Engineer: A tryptophan on a helix of 7,8-dihydroneopterin aldolase, a folate-pathway enzyme from Pseudomonadota, is the landmark of the site for this helical minibinder.

The target sequence is: MDTIFIKEIKIDTVIGLHGWERRMRQTVIVDLWMGADIAQAAASEALADTLDYRAVSKRVQEFVRDSSFLLVEALAEGIAELILREFSVPWVRVQINKIAALRGTKGVGIVIERKKD

The starting binder is: PTPEEEKRYKEFRKRARRVRRRALRLKRYIKRELKNDPSYNMFLDMVNLVIKNRKFVKEELRKKGEFTLEELEQMLDHLDNVIDQIKERIRRR

How do they meet?

Analyst: The structures here are computed, and every shift in binding is a prediction, not a measurement. The target's W20 is surrounded by binder residues F67, Q74, M75 and H78. The binder's second helix runs past target K10, D12 and the stretch from R23 to Q26, while its third helix extends from W20 toward target A100, K106 and E8.

Engineer: What does V82→A do? That valine, in the binder's third helix, rests against target A100.

Analyst: The mutant is predicted to bind better than the start and becomes the best design so far. The alanine only grazes A100, but binder H78 now reaches that residue, binder M46 meets target K10, and binder R92 is no longer near the like-charged target K106. A smaller side chain may let the helices settle more comfortably.

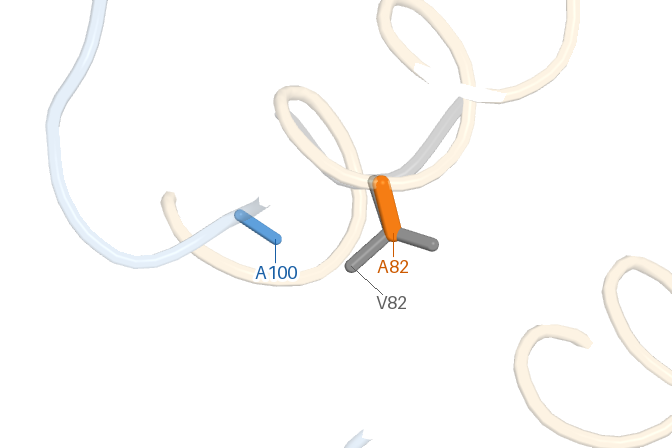
Binder mutation V82→A is shown beside target A100, with the old side chain gray, the new one orange and the target blue. Only one of the repeated predictions is pictured each time, with dashes for its possible hydrogen bonds; the text follows the consensus of the predictions, so the two can differ.

Engineer: With A82 carried forward, what about E71→F? This third-helix glutamate just brushes target W20.

Analyst: Predicted affinity is far lower, and the mutant cannot be placed reliably on the target. An aromatic ring near tryptophan might seem attractive, but the swap also removes a charge and adds bulk. Without a dependable structure, the cause stays open.

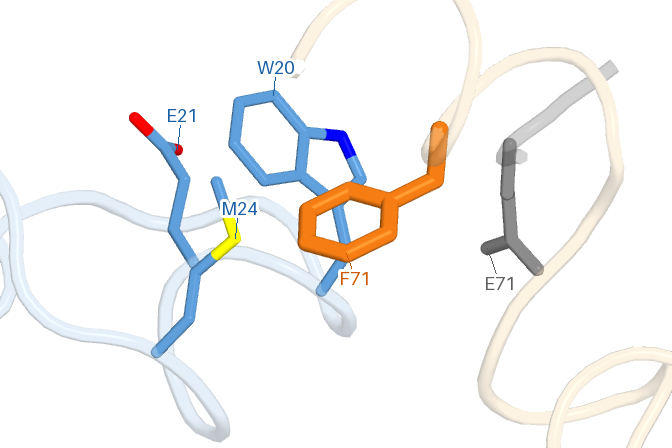
The E71→F mutant is laid onto the earlier design's pose, near target W20, E21 and M24.

Engineer: Suppose M46→D comes with N81→W. In the second helix, M46 lies against target K10. In the third, N81 hydrogen-bonds to the backbone of target A100 and touches target R103.

Analyst: The pair underperforms badly in silico, leaving no trustworthy binding arrangement. Tryptophan cannot reproduce asparagine's compact amide, and aspartate lacks methionine's nonpolar reach. Either could be responsible, or both.

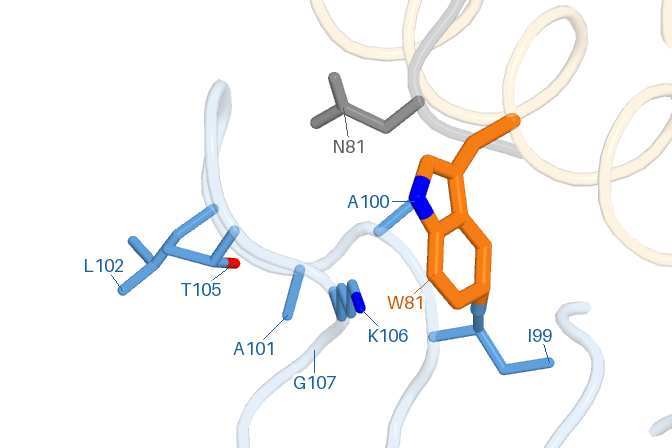
Binder mutation N81→W is shown with target I99 to L102 and T105 to G107.

Engineer: How does R92→E fare? In the best design so far, this third-helix arginine has no consistent target partner.

Analyst: Predicted affinity is about the same, so the mutation is not kept. The glutamate does form a salt bridge with target K106, but water may compete well enough for these charges that pairing them gains little.

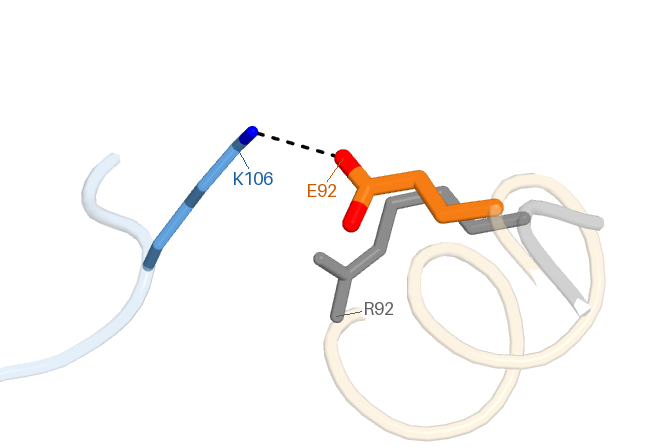
Binder mutation R92→E is shown with target K106.

Engineer: And E5→D, at a first-helix position with no lasting target contact?

Analyst: It is predicted to be tolerated, without benefit. Aspartate also stays clear of the target and keeps the charge, so the interface probably notices little.

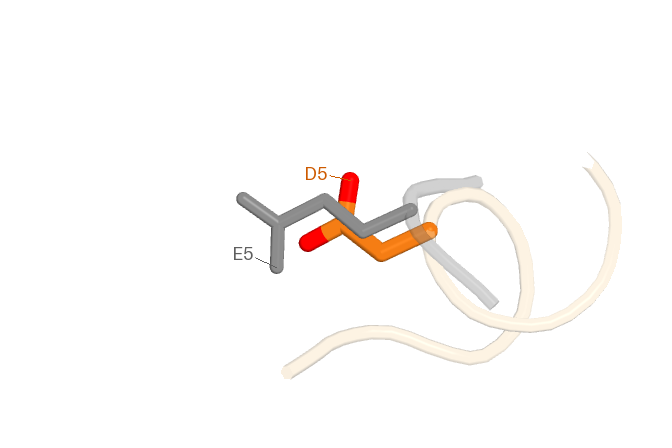
Binder mutation E5→D is shown, with no target residue close enough to draw.

Engineer: Its neighbour E4 doesn't engage the target either. What happens with E4→S?

Analyst: The mutant performs about level with the best design so far in silico. Serine finds no partner, and binder R92 sits near target K106 again. The charge at position 4 appears dispensable.

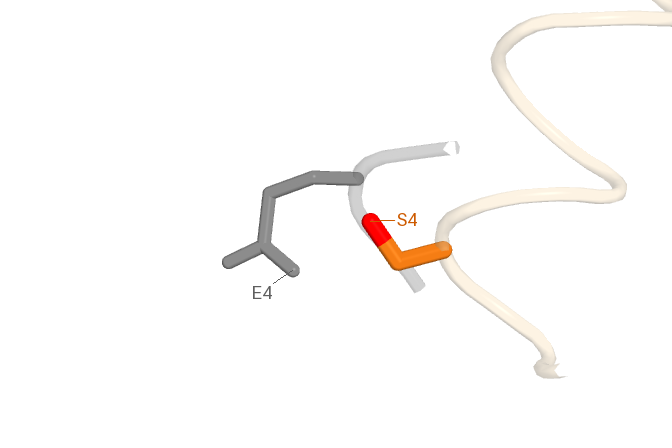
For E4→S, the old binder is laid onto the new pose, with no target residue within drawing range.

Engineer: What about A82→K, replacing the third-helix alanine that grazes target A100?

Analyst: That is predicted to be severely damaging. Lysine hydrogen-bonds to target T27 and presses against A100, but binder M46 loses target K10, and binder R92 approaches target K106. Since alanine also outperforms valine, the likely lesson is that space is tight here. A new hydrogen bond need not repay the cost of accommodating a long, charged chain.

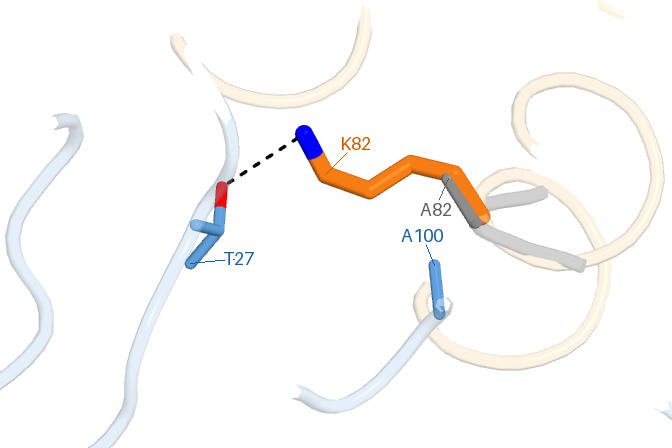
Binder mutation A82→K is shown with target T27 and A100.

Engineer: Does P1→G matter? The proline begins the binder's opening loop and has no steady hold on the target.

Analyst: Predicted binding is essentially unchanged. Glycine makes no contact either, though binder R92 turns up near target K106. Extra flexibility at this tip probably has little bearing on the interface.

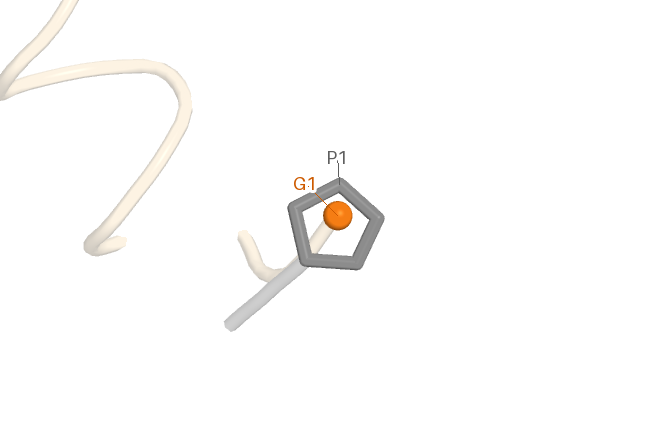
Binder mutation P1→G is shown, with no target residue near enough to appear.

Engineer: What of N41→Q, where the asparagine sits in the second helix without a regular target partner?

Analyst: It comes out neutral in silico. Glutamine offers the same amide on a longer arm and still doesn't engage the target, which plausibly explains the result.

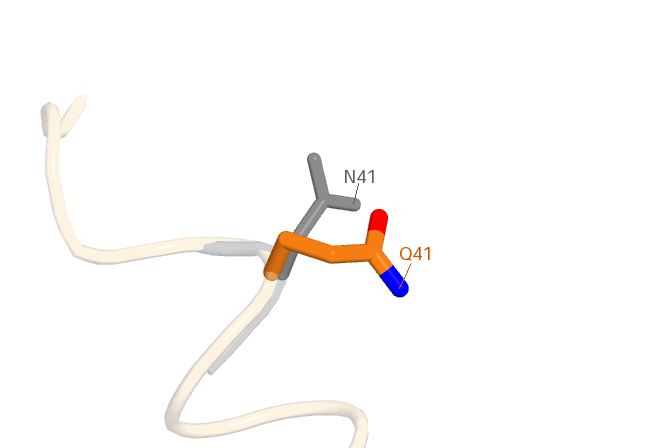
The close-up shows N41→Q on the binder, with the target too distant to draw.

Engineer: Take R21→K together with E71→D. Binder R21, in the first helix, has no stable target contact, and E71 skims target W20.

Analyst: The pair is predicted to be tolerated but brings no gain, so neither is kept. Lysine stays off the target, aspartate still skims W20, and binder R92 lies near target K106. Both mutations preserve charge, which may be why so little changes.

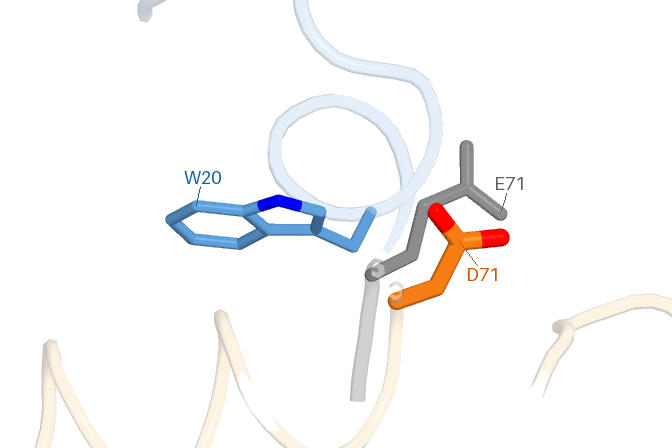
Binder mutation E71→D is shown beside target W20.

Engineer: And if that same glutamate at the edge of target W20 reverses its charge, with E71→K?

Analyst: This mutant is predicted to bind worse. Lysine touches W20 just as lightly, so the contacts don't explain it. With phenylalanine also unfavorable and aspartate tolerated in its pair, a reasonable inference is that binder position 71 prefers an acidic side chain.

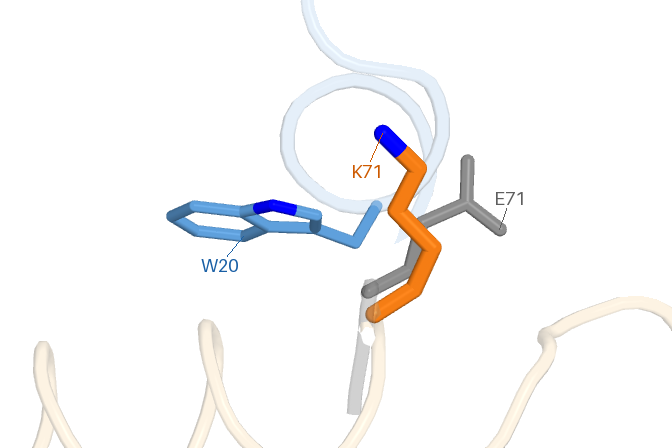
Binder mutation E71→K is shown beside target W20.

Engineer: How about M46→N with E66→S? Binder M46 leans on target K10, and E66, in the loop between the second and third helices, makes a salt bridge with target R23.

Analyst: Predicted affinity is much lower. Asparagine makes only glancing contact with target K10 and T27, and serine gives up the bridge. Binder H78 loses a hydrogen bond to the backbone of target A100, while binder Q85 gains one to that of target I99 and binder R92 nears target K106. Losing the methionine's packing or the salt bridge could each hurt, and their shares can't be separated.

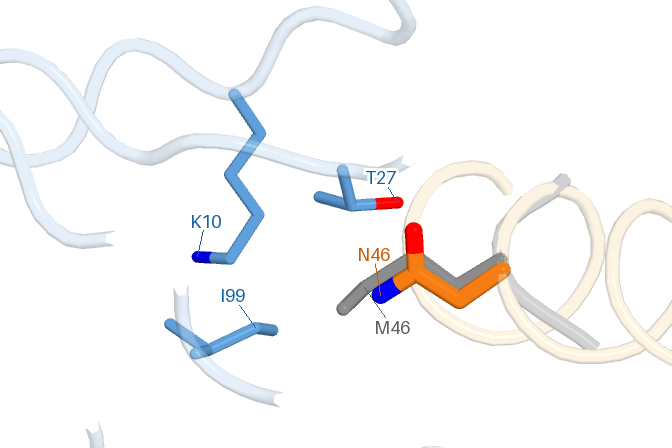
Binder mutation M46→N is shown with target K10, T27 and I99.

Engineer: Binder M42, in the second helix, also rests on target K10. What does M42→D do?

Analyst: It makes no appreciable difference to predicted binding. Aspartate still lies against K10, binder M46 adds contact with target T27, and binder R92 is close to target K106. Attraction to K10 may offset the lost nonpolar surface, although no salt bridge appears. The best design so far still carries only V82→A.

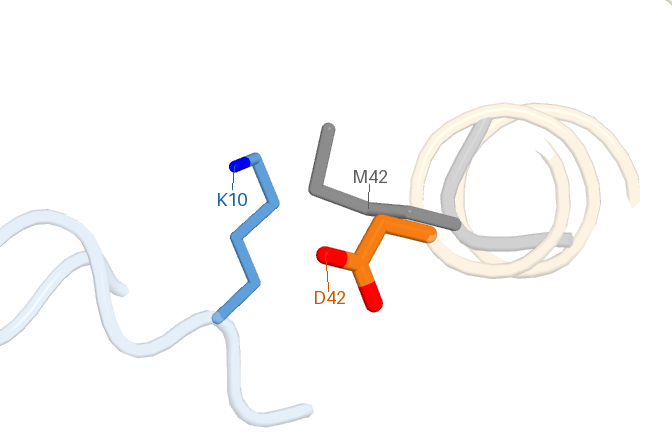
Binder mutation M42→D is shown with target K10.

Engineer: Consider K64→G with L72→F. Binder K64 is in the loop before the third helix and L72 is within that helix, neither in sustained contact with the target.

Analyst: Together they are predicted to be advantageous, and both join A82 in the best design so far. Neither new residue engages the target. Binder E71 now sits more fully against target W20, while binder F67 loses target G19 and binder R92 is near target K106. Glycine might ease the loop's turn, or phenylalanine might alter packing within the binder. The effect looks indirect, and neither mutation can be credited alone.

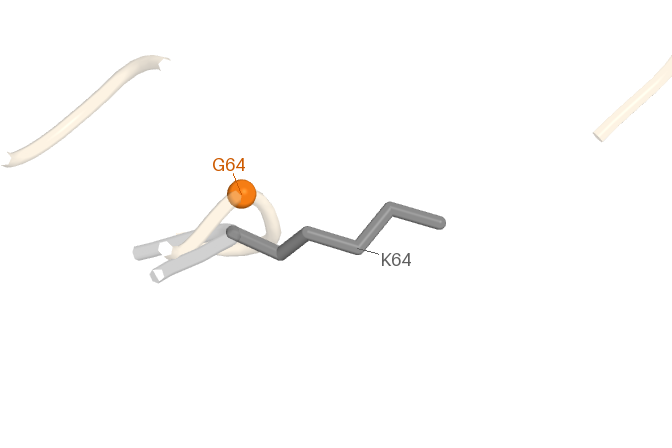
Binder mutation K64→G is shown, with no target residue close enough to include.

Engineer: On that background, what about L49→I and F56→L in the second helix? L49 fits against target D12, R25 and Q26, and F56 against target R23.

Analyst: The mutant underperforms by a wide margin in silico. Isoleucine retains only D12. The new leucine still meets R23, and binder E60 gains a salt bridge to that arginine. Isoleucine's branch near the backbone may spoil the fit, and leucine lacks the flat aromatic face that suits arginine, so either seemingly mild swap could contribute.

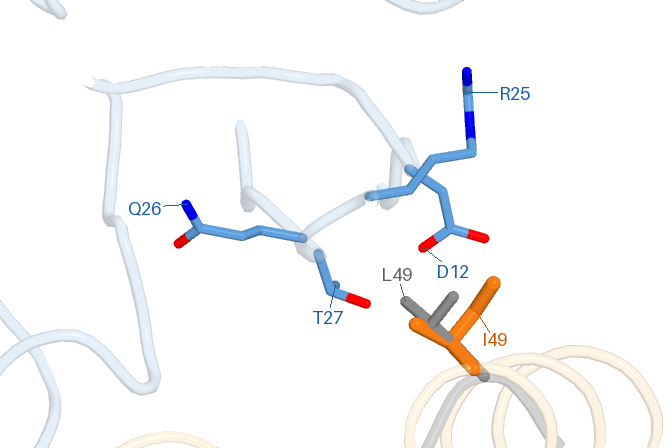
Binder mutation L49→I is shown with target D12, R25, Q26 and T27.

Engineer: What happens with M75→F, where the third-helix methionine nestles against target W20?

Analyst: It is predicted to bind worse. Phenylalanine keeps W20 and adds target M24, so lost contact is not the explanation. Perhaps flexible methionine follows the tryptophan's surface better than a rigid ring can.

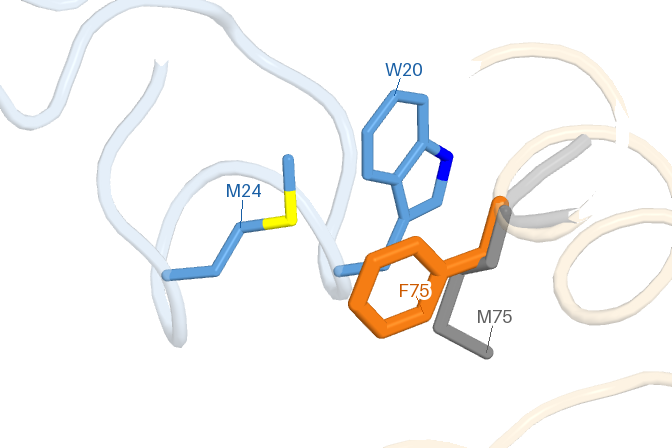
Binder mutation M75→F is shown with target W20 and M24.

Engineer: Which design comes out best overall?

Analyst: The one carrying K64→G, L72→F and V82→A. It is predicted to bind far better than the start, and its interface is modelled with confidence.

Its sequence is: PTPEEEKRYKEFRKRARRVRRRALRLKRYIKRELKNDPSYNMFLDMVNLVIKNRKFVKEELRKGGEFTLEEFEQMLDHLDNAIDQIKERIRRR

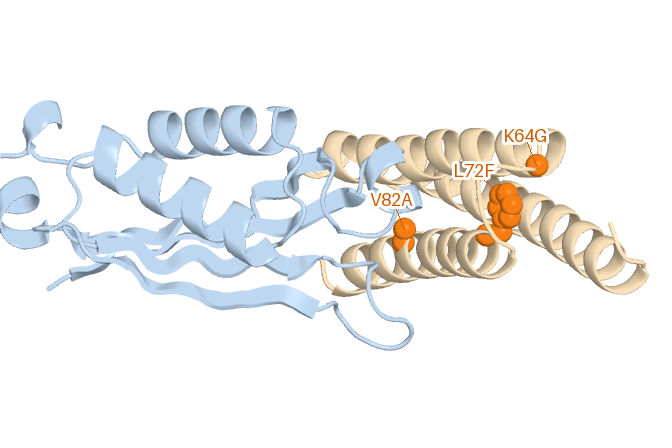
The whole final complex shows the target in pale blue and the binder in pale orange, with side chains that differ from the start as orange spheres.

Engineer: So what does this target want from a binder?

Analyst: The predictions favor a close wrap around target W20, supplied by binder F67, E71, M75 and H78, with a hydrogen bond from Q74. They prefer an acid at 71 to lysine or phenylalanine, and methionine at 75 to phenylalanine. Beside target A100, they favor a small residue at binder position 82.

They also favor keeping the binder's M46 on target K10, L49 against target D12, R25 and Q26, aromatic F56 and acidic E66 at target R23, and the N81 amide at the backbone of target A100. Those positions changed only in pairs, so each preference is tentative, as is the separate value of binder G64 and F72. The modelled interface further includes binder Q85 hydrogen-bonding to the backbone of target T105, and salt bridges from binder D77 and R89 to target R103 and E8 respectively, though no mutant tests these.

The predictions give little reason to tune the binder's first few residues or to add acids at 42 and 92. They weigh against crowding position 82, and against trading a well-fitting side chain for one that merely adds a contact.